Antibody variants against a bulb-type lectin domain-containing protein

The target is a bulb-type lectin domain-containing protein, or one domain of it: MFSKLILLLTCVNFIWTFSNKLEPDSCLNRGQSIQSFNGCFQLIMQDDGNLVIYRLSKKEAIWASATDRTCSNRACMQGDGNFVVYDCQNKATWASGTNDHEGSSIYMQNDGNLVIYAWPSGRAIWASNTQTWC

The starting antibody Fv, with VH and VL each numbered sequentially: VH: EVQLVQSGAEVKKPGSSVKVSCKASGGSFRDSSFSWVRQAPGQGLEWMGVIILFLDETNYAQKFQGRVTITADESTSTAYMELSSLRSEDTAVYYCARSEGVSFVFDSWGQGTLVTVSS VL: NFMLTQPHSVSESPGKTVTISCTRSSGSIHRQHVQWYQQRPGSAPTTVIYENDKRPSGVPDRFSGSIDSSSNSASLTISGLKTEDEADYYCQSYQLFEKLAVFGGGTKLTVL

Backbone model:
């Protein structure tokens, strides 16, 4: 009984911790992240307003929106296919520029690349171009 | 441009398993998705499932759920399909097919692997 | 969850035009792309049309694809029919978010 409760709590915690994608109309708020399923790469909306990709094995930033020192507070995968960082006045501080691609999703990949895929083709329409090894 | 070379023909007994390999060359393995498609004698093409290795995602057609496992080994640029609990109805040519990214446009096909299931 | 229905066979004379249909059973055909594959006897399939109407490099322009939202169908049209076009033809579509692909039942093209 006691060991089964520990296993159940451990499994539930792992299930709730990570997603590797944002679907249309989903946002990362301050402190929220998505992570590659291999555990090596994290996209995080930081409290300082920067959106950053980290290689976690080396504690290394490999990409950033460069929106630090702003009141930026969320990164949104919009329904129109644009991935946008917004500030506290709802002004865009960074964008992928991929509007006119309704239904697109963004993925934090196992290769360290952050990629927006168009719907319905499945083609890459934007990438951070940060492919590296874990 | 991407070439897919599959393992050789196999003869299996009912109730056993088969694992077919698909080695890719001439392109980026890390940027690819691999589907497995089978064709029974005189029959049409039947999609079995896909692996998107750069996302650690797999999905299987409902008919094969629980019997098929699709894997990949990036170090050898090889995708695999394992089908368990074989029956005579599983006698078919098994193809691997490649797509770029998360697309379902099959732009390269392996030569096919005949799996014969007989007593 | 959906099926693609093709005629079992079609035939036509060299130099003529043939059209092969592909009807989607549920969901709108225009919401996902349709591909067409050619398979000669004893060979692996090859792509002749992708994303509804696009041709890969090396596919002759006498091969064309189209969709018709009102009939919920796709069509492969082969003009100037040649004896080398005799093959099986498969349409294919998908549900991108569900990571699911579906083939049509196939159509045997005979060139008389």

All structures and binding outcomes here are computer predictions, and none is a measurement.

1. Is the variant with isoleucine in place of VH Val102 predicted to bind less well than the starting design? No, it is predicted to bind far better. In CDR-H3, both side chains rest against target Tyr117 and Gly122. Isoleucine keeps valine's branch near the backbone and adds a carbon, so it probably fills the same space more fully. This variant becomes the template, the best design so far, on which the next change is made.

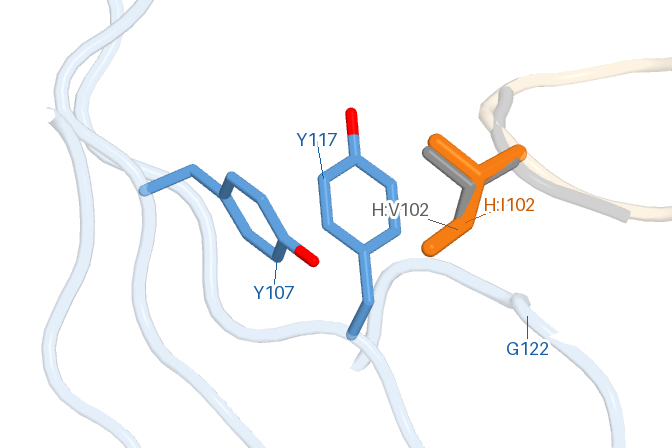
Isoleucine (orange) in place of VH Val102 (gray), with target Tyr107, Tyr117 and Gly122 (blue). Only one of the repeated predictions is pictured each time, with dashes for its possible hydrogen bonds; the text counts only contacts that most of the models share.

2. Is leucine in place of VH Phe54 a gain, a loss or a wash? A predicted gain. This CDR-H2 residue keeps its contact with target Gln109 and its backbone hydrogen bond to target Asn110, while trading target Tyr117 for Asp111. Elsewhere, VH Glu57, VL Gln32 and VL Phe97 pick up contacts, and VH Arg30 loses a hydrogen bond. The smaller side chain may let the surrounding loops settle better. Leucine joins the template.

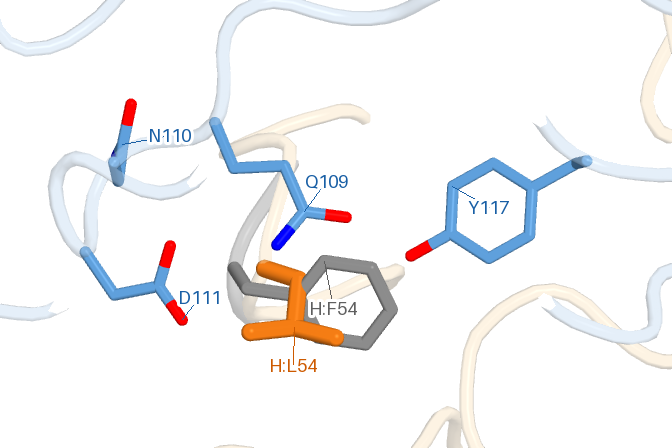
Leucine in place of VH Phe54, with target Gln109, Asn110, Asp111 and Tyr117.

3. Should phenylalanine in place of VH Glu57 be avoided? Yes, predicted binding drops. The CDR-H2 glutamate lies against target Phe37. Two aromatic rings could in principle stack, but the new one finds no steady partner, and VL Phe97 exchanges target Ser105 and Tyr107 for Pro24. The template keeps glutamate.

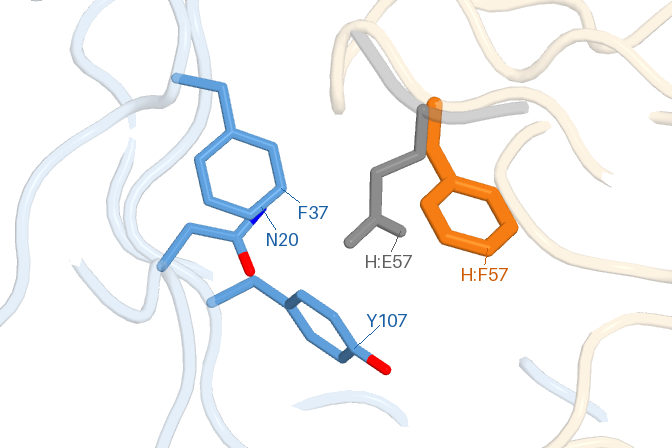
Phenylalanine in place of VH Glu57, with target Asn20, Phe37 and Tyr107.

4. Does the variant with phenylalanine in place of VH Ile102 bind less well than the template? Yes, far less well in the prediction. The ring still meets target Tyr117 but leaves Gly122 for Tyr107, and VL Phe97 loses its own contact with that tyrosine. A broad, flat ring seems a poor match for the space isoleucine fills, and isoleucine stays.

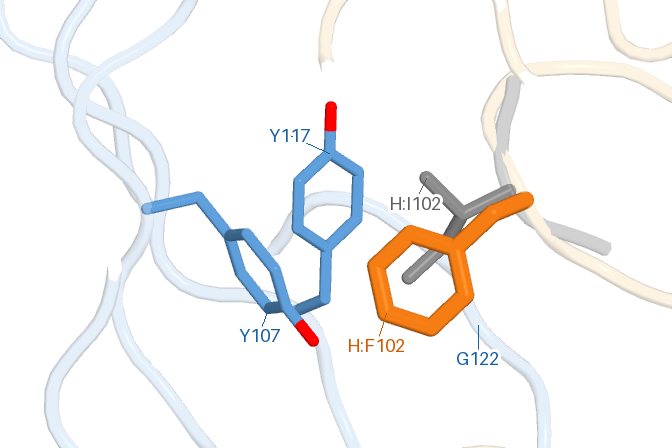
Phenylalanine in place of VH Ile102, with target Tyr107, Tyr117 and Gly122.

5. A quick check on tryptophan in place of VL His33: gain, loss or wash? A wash, as modelled. Both residues touch target Pro120 and Ser121 from CDR-L1. The larger ring system reaches no new partner, which may be why its extra surface brings nothing. The template is unchanged.

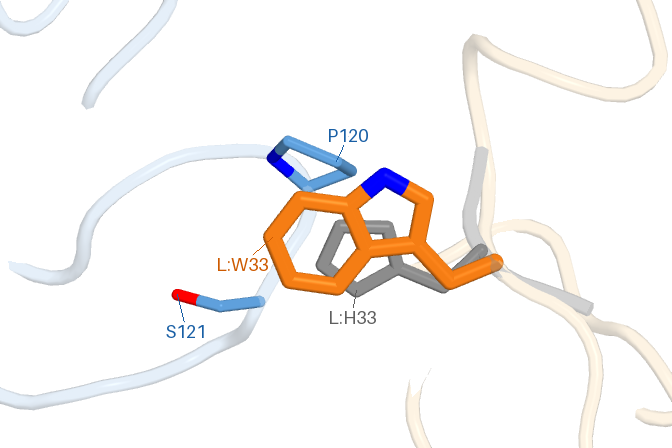
Tryptophan in place of VL His33, with target Pro120 and Ser121.

6. Should tryptophan in place of VL Lys99 be avoided? Not necessarily; it is predicted to be neutral. The CDR-L3 lysine hydrogen-bonds to target Tyr107 but sits near the positive charge of target Lys21. Tryptophan removes that like-charge pairing and leans on the tyrosine without the hydrogen bond, while VH Arg30, VH Leu55 and VL Phe97 add contacts. The gains and the loss may cancel. Lysine stays.

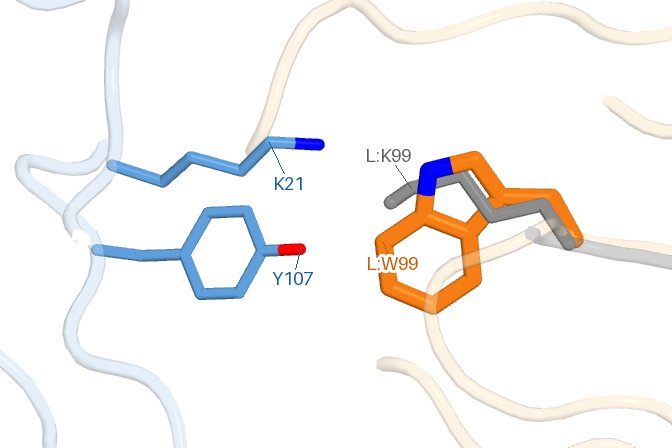
Tryptophan in place of VL Lys99, with target Lys21 and Tyr107.

7. Does the variant with glutamine in place of VL His33 bind less well than the template? No, it is expected to bind about as well. Glutamine meets target Pro120 and Ser121 just as histidine does, which suggests that this contact needs no ring. The change is not carried forward.

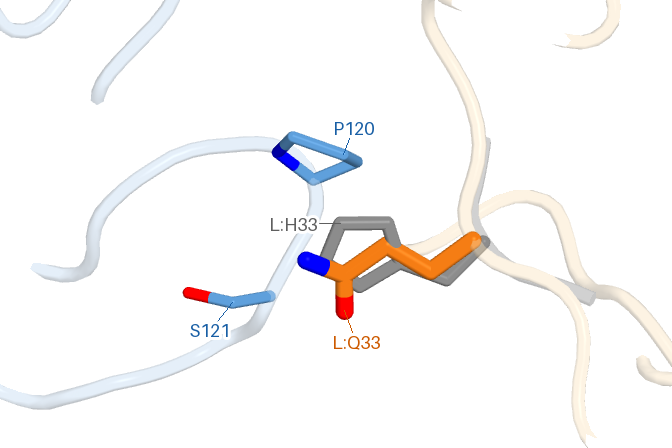
Glutamine in place of VL His33, with target Pro120 and Ser121.

8. Is lysine in place of VH Arg30 a gain, a loss or a wash? A computed wash. The CDR-H1 arginine lies against target Asp111, whereas lysine only grazes it. Either keeps a positive charge near the aspartate, and that may matter more than close contact. The template retains arginine.

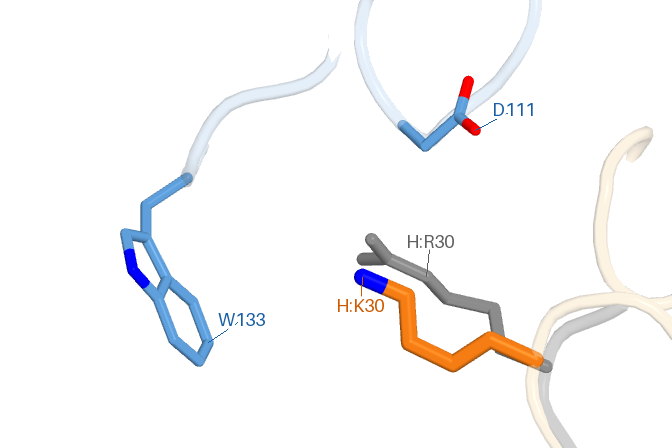
Lysine in place of VH Arg30, with target Asp111 and Trp133.

9. Should valine in place of VL Tyr94 be avoided? Yes, modelled binding weakens. The CDR-L3 tyrosine rests on target Pro120 and hydrogen-bonds to its backbone. Valine is much shorter, has no hydroxyl and makes no lasting contact with the target, which probably accounts for the loss. Tyrosine stays.

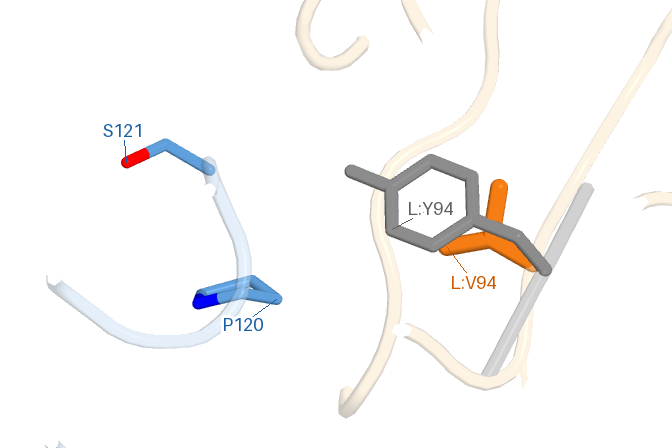
Valine in place of VL Tyr94, with target Pro120 and Ser121.

10. Does the variant with aspartate in place of VL Glu51 bind less well than the template? Yes, it is predicted to bind less well. Both acids form a salt bridge from CDR-L2 to target Arg123, and with aspartate the positive VL Lys54 is no longer close to that arginine. The contacts therefore do not explain the drop, though glutamate's longer reach may give a better bridge geometry. Glutamate is kept.

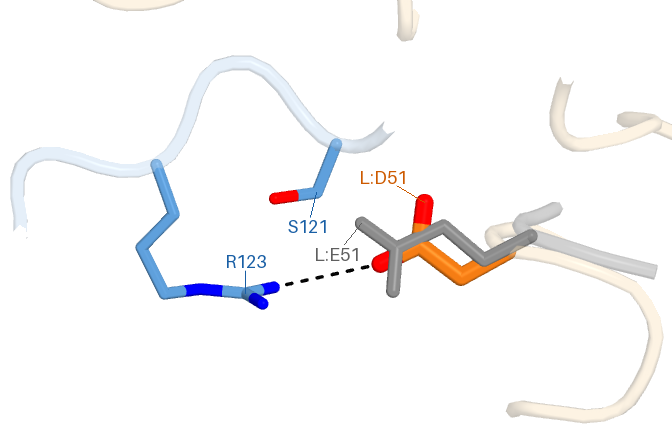
Aspartate in place of VL Glu51, with target Ser121 and Arg123.

11. A quick check on methionine in place of VH Ile102: gain, loss or wash? A predicted loss. Like phenylalanine in step 4, methionine touches target Tyr107 and Tyr117 and gives up Gly122. VH Arg30 gains a hydrogen bond to the backbone of target Asn110, apparently too little to compensate. Being hydrophobic does not seem sufficient here, and the template keeps isoleucine.

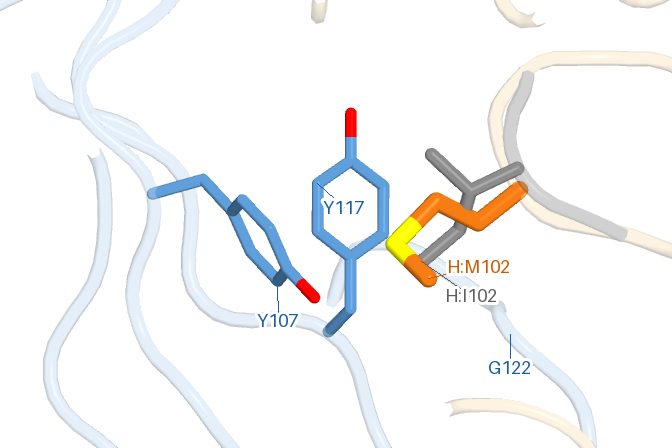
Methionine in place of VH Ile102, with target Tyr107, Tyr117 and Gly122.

12. Should leucine in place of VH Ile102 be avoided? Yes, computed binding falls. Leucine also keeps target Tyr117 and swaps Gly122 for Tyr107, while VL Phe97 loses target Ser105 and Tyr107. Leucine and isoleucine are isomers, so shape is the likely cause: only valine and isoleucine, which branch at the beta carbon, hold the glycine contact. Isoleucine remains.

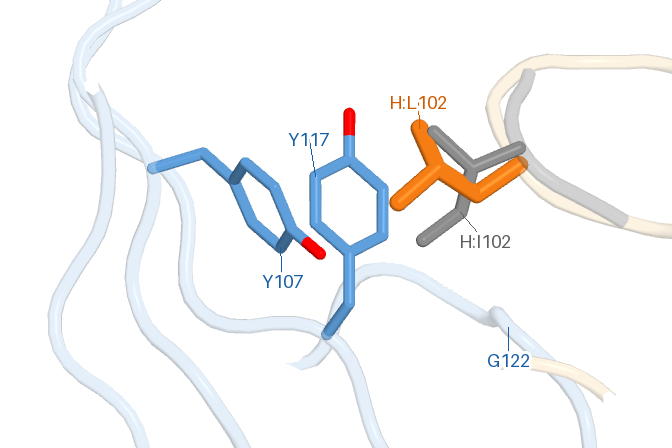
Leucine in place of VH Ile102, with target Tyr107, Tyr117 and Gly122.

13. Does the variant with glycine in place of VH Asp56 bind less well than the template? No, it is predicted to bind better. Either residue only brushes target Phe37 and Asn110 from CDR-H2. The new contacts lie elsewhere: VH Arg30 hydrogen-bonds to the backbone of target Asn110, and VL Phe97 reaches target Tyr117. Glycine's backbone freedom, or the removal of a charge, may help the antibody seat itself. Glycine enters the template.

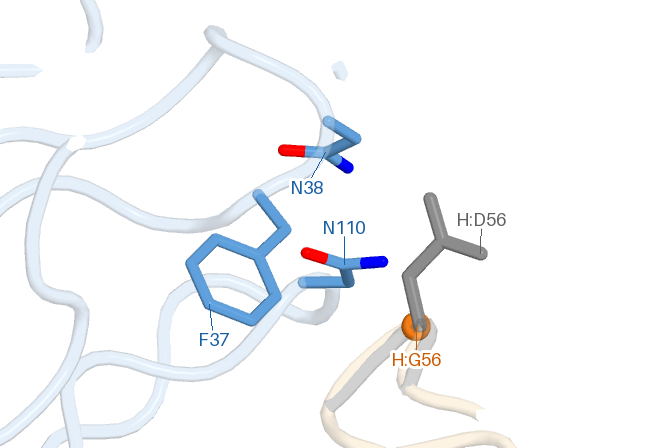
Glycine in place of VH Asp56, with target Phe37, Asn38 and Asn110.

14. Is tyrosine in place of VH Leu55 a gain, a loss or a wash? A large predicted loss. The CDR-H2 leucine sits on Tyr107 and Gln109 in a target strand. Tyrosine keeps the first but exchanges the second for target Phe37. VL Tyr94 gains contact with target Pro120, but VL Phe97 loses target Tyr117 and VL Lys99 loses its hydrogen bond to target Tyr107. The bulkier ring probably disturbs a patch both chains share. Leucine stays.

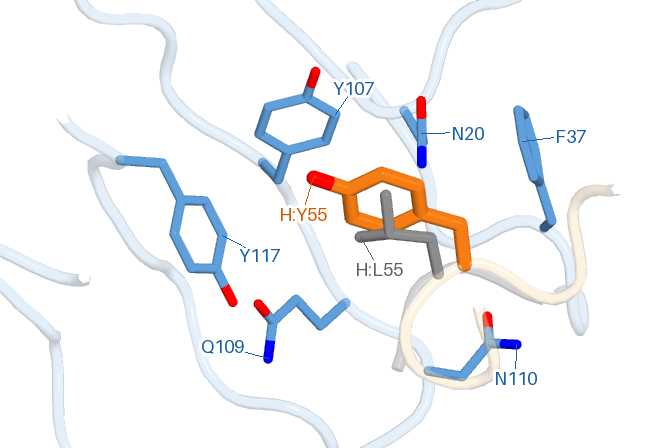
Tyrosine in place of VH Leu55, with target residues including Phe37, Tyr107, Gln109 and Tyr117.

15. Should asparagine in place of VL His33 be avoided? Not necessarily; predicted binding is about the same. Asparagine only skims target Pro120 and Ser121, where histidine makes fuller contact. Together with steps 5 and 7, this suggests that the exact fit here matters little. The template keeps histidine.

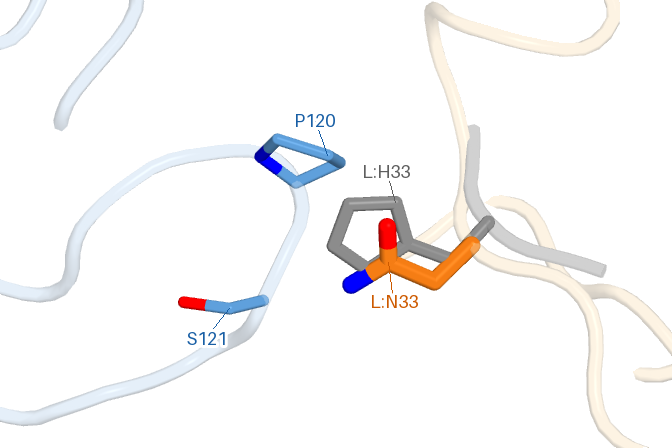
Asparagine in place of VL His33, with target Pro120 and Ser121.

16. Does the variant with phenylalanine in place of VH Leu54 bind less well than the template? Yes, less well as modelled, in agreement with step 2. The ring regains target Tyr117, VH Ile102 adds a backbone hydrogen bond to target Gly122, and VL Tyr94 settles on target Pro120. However, VH Arg30 loses its bond to target Asn110, VL Gln32 leaves target Trp119, and VL Phe97 leaves target Ser105. The ring seems to cost more across the interface than it brings, and leucine is kept.

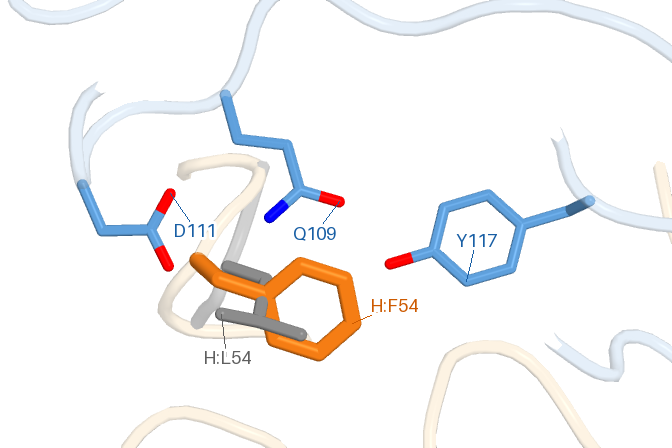
Phenylalanine in place of VH Leu54, with target Gln109, Asp111 and Tyr117.

17. A quick check on phenylalanine in place of VL Leu96: gain, loss or wash? A computed loss. Both side chains contact target Trp119, Pro120 and Gly122 from CDR-L3. With the ring present, though, VL Gln32 loses target Trp119 and VL Phe97 loses target Ser105 and Tyr107, so the added bulk may displace its neighbours. Leucine stays.

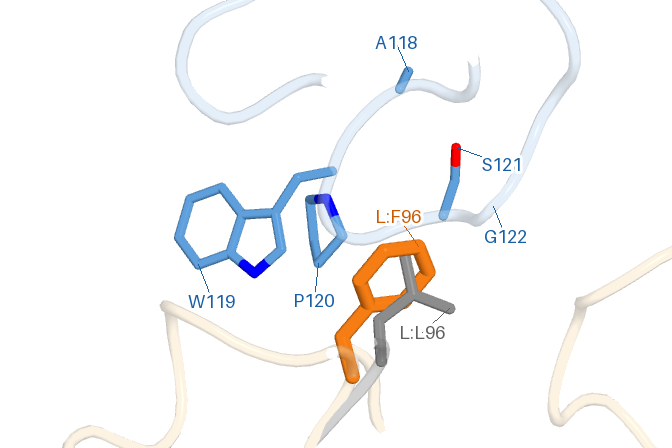
Phenylalanine in place of VL Leu96, with the target loop from Ala118 to Gly122.

The best design overall is the template from step 13, which is predicted to bind far better than the start and has a confidently modelled interface. It carries leucine in place of VH Phe54, glycine in place of VH Asp56 and isoleucine in place of VH Val102, with VL unchanged.

Its sequence is: VH: EVQLVQSGAEVKKPGSSVKVSCKASGGSFRDSSFSWVRQAPGQGLEWMGVIILLLGETNYAQKFQGRVTITADESTSTAYMELSSLRSEDTAVYYCARSEGISFVFDSWGQGTLVTVSS VL: NFMLTQPHSVSESPGKTVTISCTRSSGSIHRQHVQWYQQRPGSAPTTVIYENDKRPSGVPDRFSGSIDSSSNSASLTISGLKTEDEADYYCQSYQLFEKLAVFGGGTKLTVL

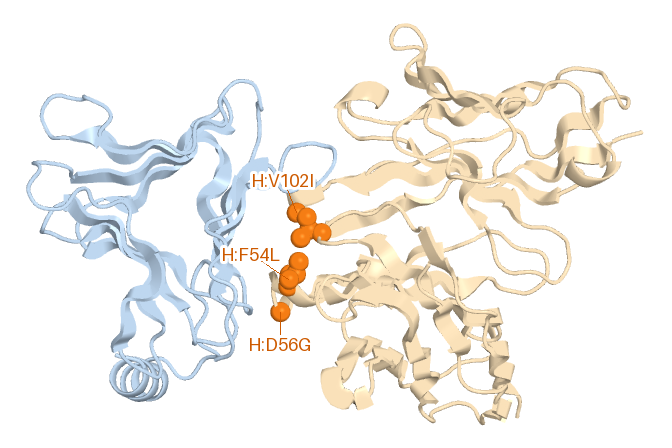
The final complex, with the target pale blue, the antibody pale orange and the side chains that differ from the start as orange spheres.

Against this target, the predictions favor medium-sized aliphatic side chains over the strands bearing Tyr107, Gln109 and Tyr117. That means leucine at VH 54 and 55, and beta-branched isoleucine at VH 102, where it spans target Tyr117 and Gly122. Nearby, they prefer glycine to aspartate at VH 56 and glutamate to phenylalanine at VH 57.

Along the target loop from Trp119 to Arg123, they favor a hydrogen-bonding tyrosine at VL 94, leucine at VL 96 and the longer acid, glutamate, at VL 51. VL Phe97 links this loop to the strands, and several variants with weaker predicted binding lose some of its contacts. VL 33, VL 99 and VH 30 tolerate the alternatives tried.

The predictions argue most strongly against aromatic rings at VH 55 and 102, and also against phenylalanine at VH 54 and VL 96. At VH 102, even leucine and methionine are best avoided, since shape appears to count as well as hydrophobicity.